A binder for this DUF5666 domain-containing protein from Verrucomicrobiota faced a chemically mixed site, built largely of strands and loops. Nonpolar side chains lay among amides, charged groups and backbone, and any polar group covered by a binder needed a partner to replace the water it lost.

Target sequence: MKAGNFNTIFCAWLASLSLGQAATQLPLTIETLAGKAEAVVHGKVKGMTCKRDATGRIFTEVQLKLTETLKGKPSGEVFRLIHGGGILGGKRSRSVADPKFKIGEEVVVFVVFNSRGEAIPVGMNQGRFEVFRPVASGEAMVRNPFHGLAKRNDGRAVFKRALGQAQPLTLSELKRRIRRAAK

Starting design, a 71-residue minibinder: MTKKEIAELVKESAKKAGKEYAKNKGLSEKEYEISVKEVIDDGDGVYIVVLEVELKKTKEKKYLPVMARLD

Predicted structure:
């Protein structure tokens, strides 16, 4: 145990350095996301429940009020999905690869189902599109990390310089591309 | 972490991803230069790092966006 105590302190310091790394993703097209997904749903976040799995890892179940199923068979009033991470009992578990959800958000989510039938986001952060409605526009707009307009702190949409000035993307156009890709 | 430390972390992580991408495309490290063109703070710990990959032989430039996330 003596070597383990010193190694534990040293490994904890090294583990903190390792946990400082950023998770990275390369761009996926909407067509690729739709092709990978077993279901694509449009809904509003009504609730979130943080839980522990059998190994003690923290995960989050998100409950969506289902507005529309764009691909696959989900139906009914509530759609549930899970992702890693969350806050439980004052303890935070970080999941840099999983999308974040907030109660009240309107979203389009691309999912697959695990062997227990639980829905899991596809494409990490890319598998969640935020739906927003600019006051000046009559159309709902969408965004994810690589598609659609960036959102300013005041809620206005702006072009993303980095992606060759990403183009606006309406919810209608996103749905059209998903339906076309899903066949 | 400070803003500077975050910026360095996301740039290094994105360059690592870009080098792996170039390797998967069959490029050796001697065939290109990779640099960070821009870092965009997309909110909620998400950063978009635009890499510039320049082929040494042709001087052709390709831009590769990489999402980097801190949580």

Every structure and binding outcome here came from computation, not from experiment.

## Step 1: Positions 10, 44 and 67

Changing the binder's Val10 to Ala, Asp44 to Leu and Met67 to Lys was predicted to be severely damaging. Met67, in strand 3, had paired its backbone with target Gln25 and nestled against Asn125, Pro145 and Phe146, while the other two only grazed the target. No reliable complex emerged. Burying a charge was a plausible cause, though the substitutions were not separated.

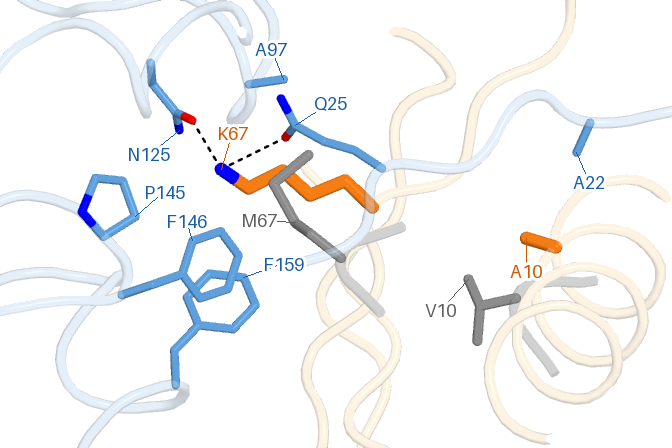
Met67 to Lys and Val10 to Ala, with old side chains gray, new ones orange, and target residues, including Ala22, Gln25 and Phe146, blue. The close-ups each come from a single predicted structure, whose polar contacts are dashed; the text counts only contacts that most of the models share.

## Step 2: Position 66

With Val66 to Tyr, predicted affinity fell steeply. This strand 3 valine had rested against target Thr24. The variant could not be placed with confidence, perhaps because the ring needed more room than was available.

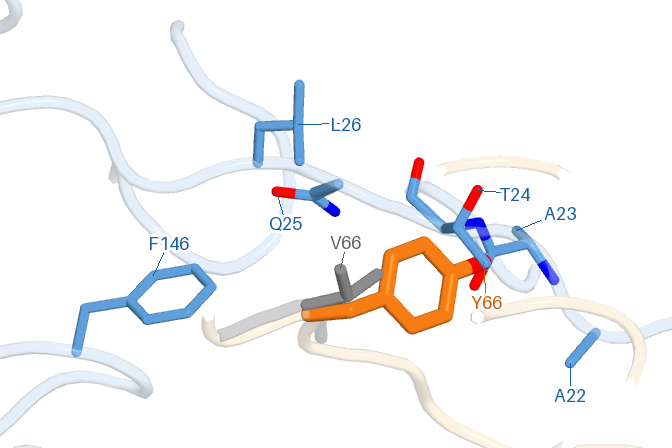
Val66 to Tyr, overlaid on the earlier pose, near target Thr24 and Leu26.

## Step 3: Position 65

The calculation disfavored Pro65 to Arg in strand 3. Proline had fitted against target Pro27, Phe146 and Leu163. In a shifted pose, arginine hydrogen-bonded to Gln165 and the backbone of Pro145 and Phe146, but left Pro27 and Leu163. The new polar bonds apparently did not repay the lost nonpolar packing.

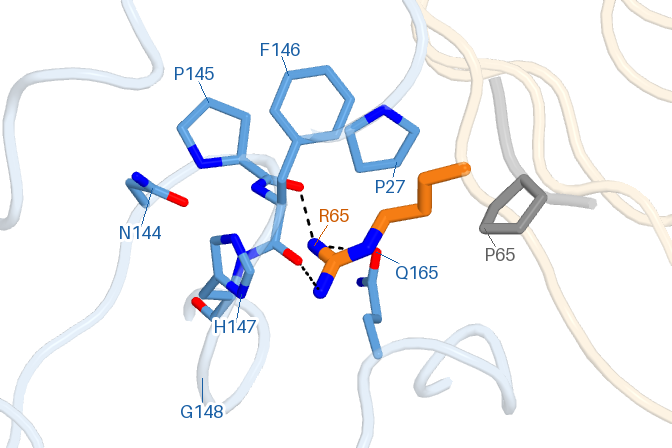
Pro65 to Arg among target Pro27, Pro145, Phe146 and Gln165.

## Step 4: Position 70

The predicted effect of Leu70 to Lys was strongly negative. This loop leucine had covered target Ala22, whose methyl group offered nothing to a charge. That mismatch may explain why no convincing binding mode remained.

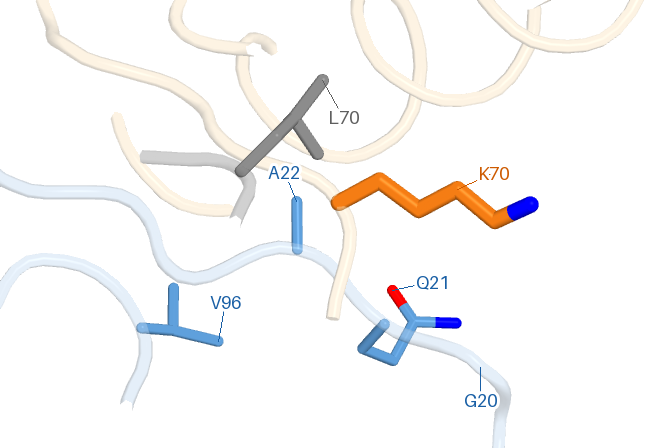
Leu70 to Lys beside target Gln21 and Ala22.

## Step 5: Position 68

Ala68 to Val was expected to enhance affinity, and the variant became the running best. Alanine, in strand 3, had only brushed target Ala22, Ala23 and Thr24, whereas valine packed against Thr24, probably filling a small gap. As the binder resettled, its Arg69 gained a hydrogen bond to target Asn125 and its Asp71 a salt bridge to Arg94, while its Leu9 left Gln21.

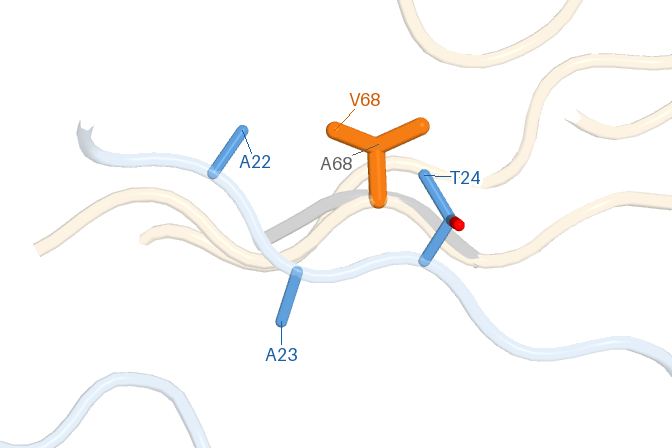
Ala68 to Val, with the old binder overlaid on the new pose, near target Ala22, Ala23 and Thr24.

## Step 6: Position 43

Predicted affinity fell with Gly43 to Gln in strand 1. Neither residue steadily touched the target. Yet binder Asp42 lost its salt bridge to target Arg143 and binder Arg69 lost hold of Asn125, although binder Tyr63 gained contact with Ala162. Glycine's backbone freedom may have helped position its neighbor.

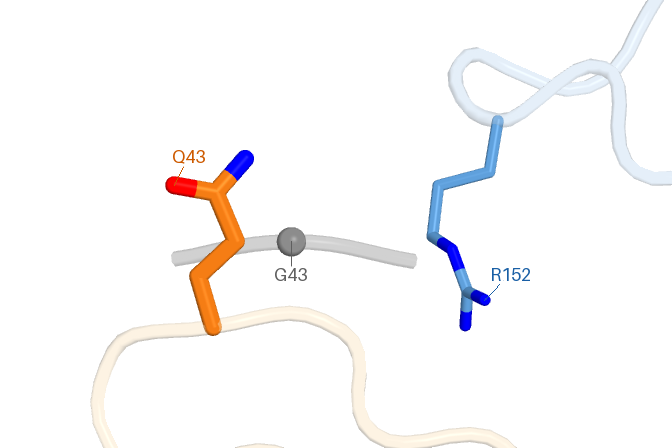
Gly43 to Gln with target Arg152.

## Step 7: Position 67

Met67 to His was heavily disfavored by the calculation. Without methionine against target Pro145 and Phe146, no dependable pose was found. This lone substitution suggested that the patch suited a flexible, nonpolar chain better than a rigid, polar ring.

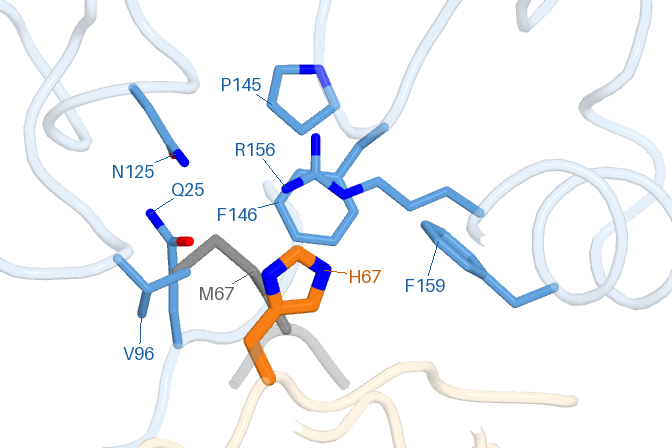
Met67 to His among target Gln25, Asn125, Pro145 and Phe146.

## Step 8: Position 44

Asp44 to Trp was expected to reduce affinity greatly. In the running best, this loop aspartate formed a salt bridge with target Lys102. Tryptophan removed the charge and added bulk, and either could explain why the binder's placement became uncertain.

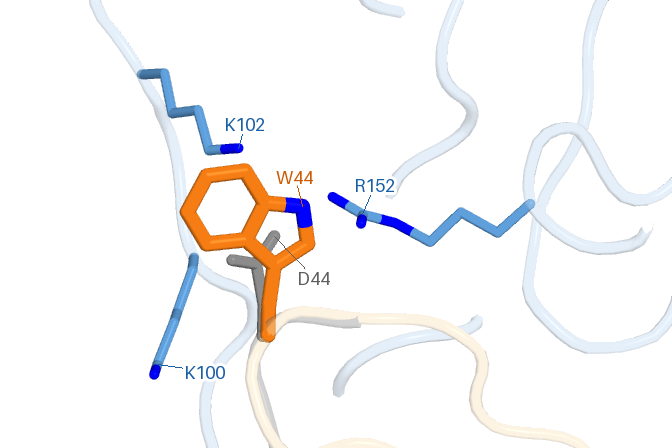
Asp44 to Trp, overlaid on the earlier pose, near target Lys100, Lys102 and Arg152.

## Step 9: Positions 25, 67 and 69

Together, Lys25 to Glu, Met67 to Ile and Arg69 to Thr had a large negative predicted effect. Lys25, in helix 1, had made no lasting target contact, while Arg69, in strand 3, had engaged target Ala23, Val96, Asp98, Lys100 and Asn125. Branched isoleucine may have fitted methionine's place poorly, but without a trustworthy model the cause stayed open.

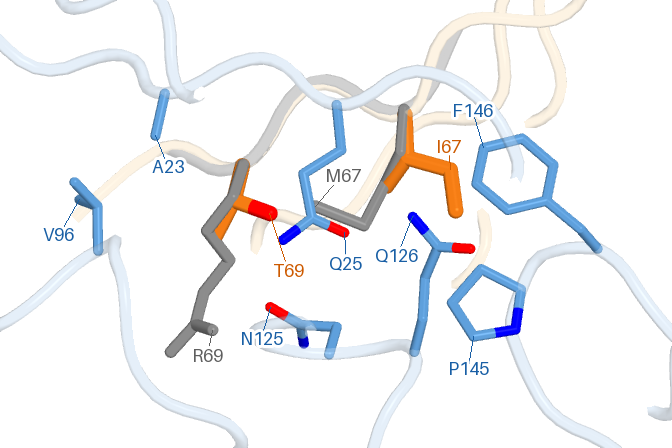
Arg69 to Thr and Met67 to Ile, overlaid on the earlier pose, near target Gln25, Val96 and Phe146.

## Step 10: Position 62

Lys62 to Ile, in strand 3, was predicted to be very damaging. Neither side chain held a target contact. The binder moved, its Asp42 losing the salt bridge to target Arg143 and its Tyr63 meeting Ala162, but these changes did not readily explain so large a drop.

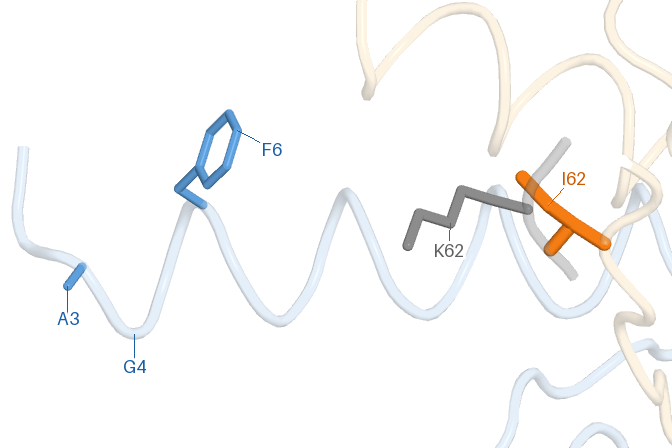
Lys62 to Ile with target Ala3, Gly4 and Phe6.

## Step 11: Positions 27, 38 and 67

After Leu27 to Phe, Glu38 to Trp and Met67 to Arg, predicted affinity fell sharply. Leu27, in a loop, had lain outside the interface, and Glu38, in strand 1, had just skimmed target Val158. The complex could not be modelled reliably. As in step 1, a charge beside target Pro145 and Phe146 was a likely but unproven cause.

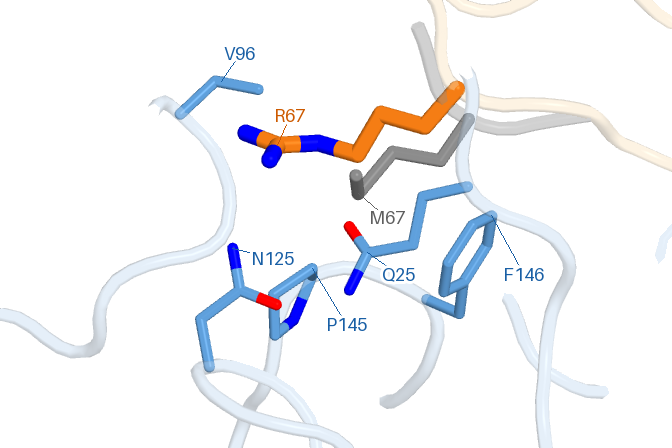
Met67 to Arg among target Gln25, Asn125, Pro145 and Phe146.

## Step 12: Positions 53, 55 and 69

Val53 to Met, Leu55 to Ile and Arg69 to Glu were predicted to be tolerated, bringing no clear gain, and were not kept. The two strand 2 positions stayed off the interface. Despite the charge reversal and a shifted pose, Glu69 retained the backbone bond to target Ala23, packing against Val96 and a hydrogen bond to Asn125. Arginine's positive charge therefore seemed dispensable.

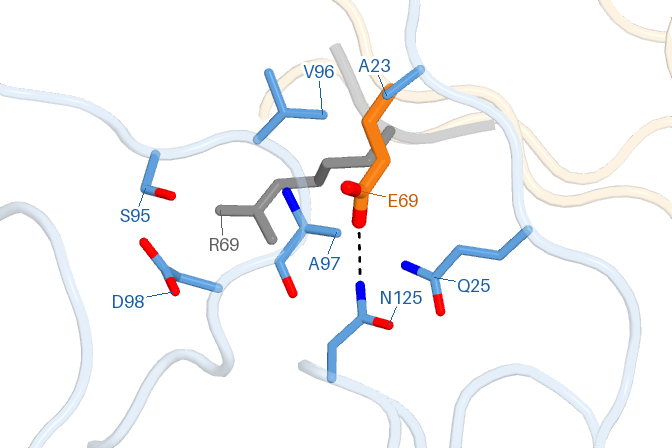
Arg69 to Glu near target Ala23, Val96, Ala97 and Asn125.

## Step 13: Positions 48, 62 and 68

The calculation strongly disfavored Ile48 to Leu, Lys62 to Val and Val68 to Asn in combination. Ile48, in strand 2, had leaned on target Pro145 and Phe146, and binder Val68 on Thr24. No credible pose survived. Altered shape at 48, polarity at 68 or, echoing step 10, losing Lys62 could each have contributed.

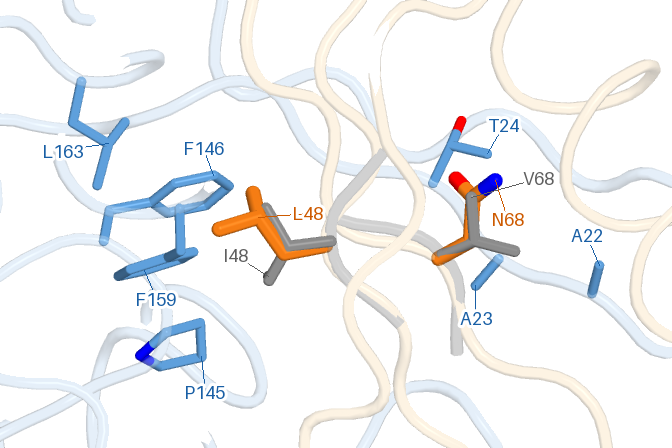
Ile48 to Leu and Val68 to Asn, overlaid on the earlier pose, near target Thr24, Pro145 and Phe146.

## Step 14: Positions 25, 35 and 69

Lys25 to Tyr, Ser35 to Lys and Arg69 to Thr were jointly predicted to be advantageous, and all entered the running best. Positions 25 and 35, the latter in strand 1, made no stable target contact before or after. In the adjusted pose, Thr69 kept the backbone bond to target Ala23 and packing against Val96, but gave up arginine's other contacts. Removing a positive charge near target Lys100 may have helped, though step 12 had done so without net benefit.

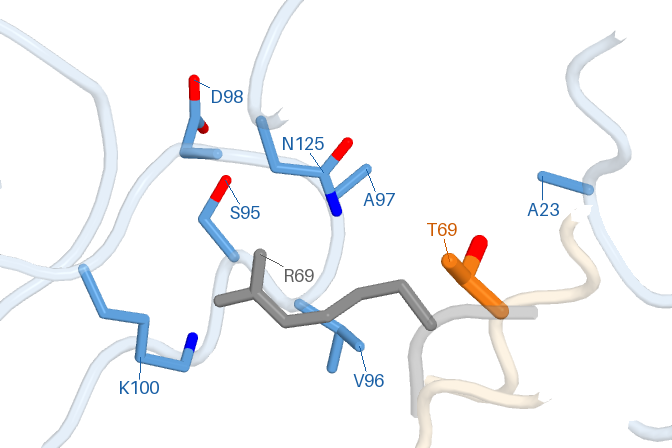
Arg69 to Thr near target Ala23, Val96 and Lys100.

## Step 15: Position 70

Leu70 to Phe left predicted affinity about level and was not retained. The pose moved, and the ring touched target Gln21 as well as Ala22. Set beside step 4, this suggested that nonpolar character mattered more here than exact shape.

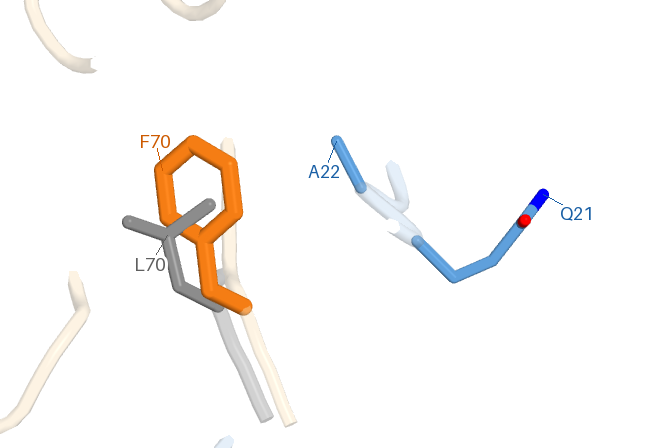
Leu70 to Phe beside target Gln21 and Ala22.

## Step 16: Position 55

With Leu55 to Arg, predicted affinity rose, and the substitution joined the running best. Neither residue at this strand 2 position consistently reached the target. The binder shifted, but direct contacts did not explain the gain.

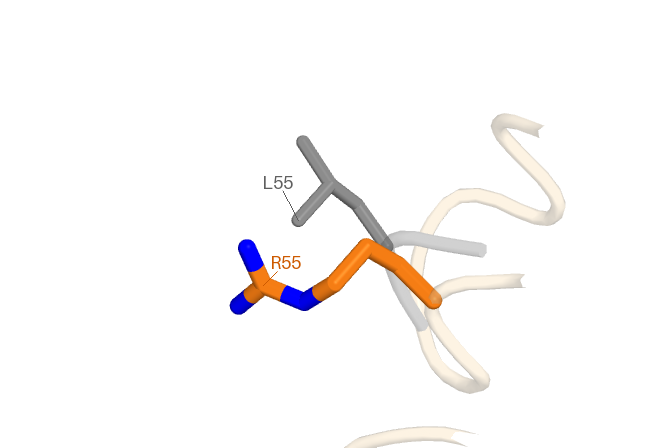
Leu55 to Arg, with no target residue near enough to draw.

## Step 17: Positions 9, 40 and 50

The predicted effect of Leu9 to Glu, Ile40 to Leu and Val50 to Ala was neutral, so the running best stood. In a changed pose, Glu9 in helix 1 grazed target Ala22, Leu40 in strand 1 packed against target Ala150, and Ala50 in strand 2 met target Phe159. Losing binder Asp42's salt bridge to Arg143 may have offset these additions.

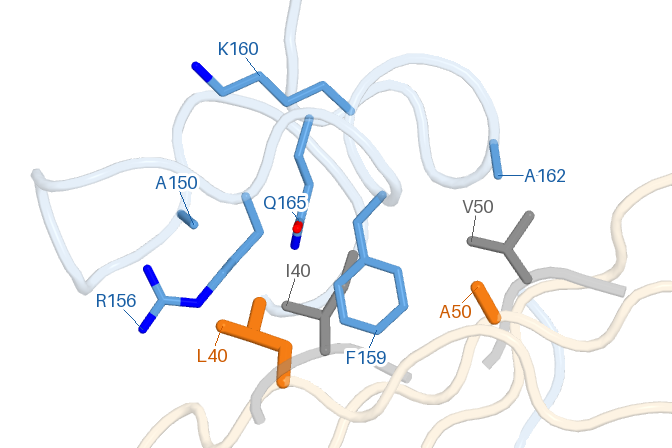
Ile40 to Leu and Val50 to Ala near target Ala150, Phe159 and Lys160.

## Step 18: Positions 64, 68 and 69

Leu64 to Tyr, Val68 to Tyr and Thr69 to Tyr, all in strand 3, were expected to reduce affinity substantially. Tyr68 pressed on target Thr24, which valine by now only brushed, and Tyr69 made broader contact than threonine, but Tyr64 lost leucine's hold on target Leu26. The binder shifted: its Val66 reached Leu26, while its Ala17, Asp44 and Met67 parted from target Thr24, Lys100 and Gln126, respectively. The rings probably gained local contact at the expense of overall fit.

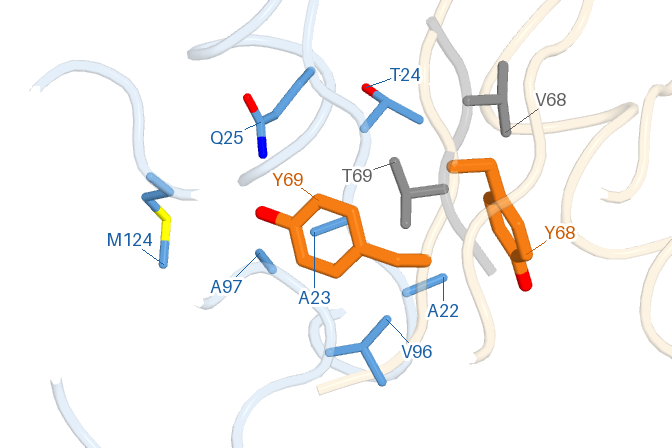
Thr69 to Tyr and Val68 to Tyr near target Ala23, Thr24, Gln25 and Val96.

## What the predictions favored

The overall best design came from step 16 and carried Ala68 to Val, Lys25 to Tyr, Ser35 to Lys, Arg69 to Thr and Leu55 to Arg. Its interface was confidently modelled, and its predicted binding was far better than that of the starting design.

Final sequence: MTKKEIAELVKESAKKAGKEYAKNYGLSEKEYEIKVKEVIDDGDGVYIVVLEVERKKTKEKKYLPVMVTLD

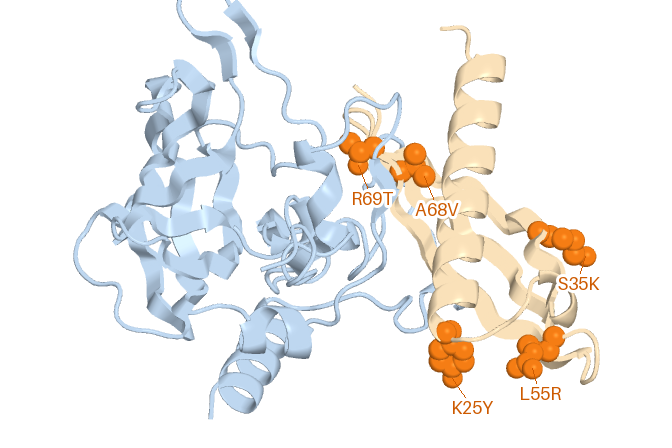
The final complex, with the target pale blue, the binder pale orange and side chains that differ from the start as orange spheres.

The predictions favored an interface centered on binder strand 3, with the backbones of residues 67 and 69 paired to target Gln25 and Ala23. Position 67 called for flexible, nonpolar methionine, which joined binder Ile48 against target Pro145 and Phe146. Compact side chains suited its surroundings: proline at 65 and valine at 66 and 68. Position 69 accepted arginine, glutamate or threonine, and position 70 leucine or phenylalanine. Binder Tyr21 and Leu64 covered target Leu26.

Around this core, the favored design matched its acidic Glu38, Asp42 and Asp71 to target Lys160, Arg143 and Arg94, and kept Asp44 near target Lys100. The calculations argued against positive charge at binder positions 65, 67 and 70, large rings at 44 or 66, several tyrosines added together along strand 3, and the replacements tried for Gly43 and Lys62, even though neither steadily touched the target.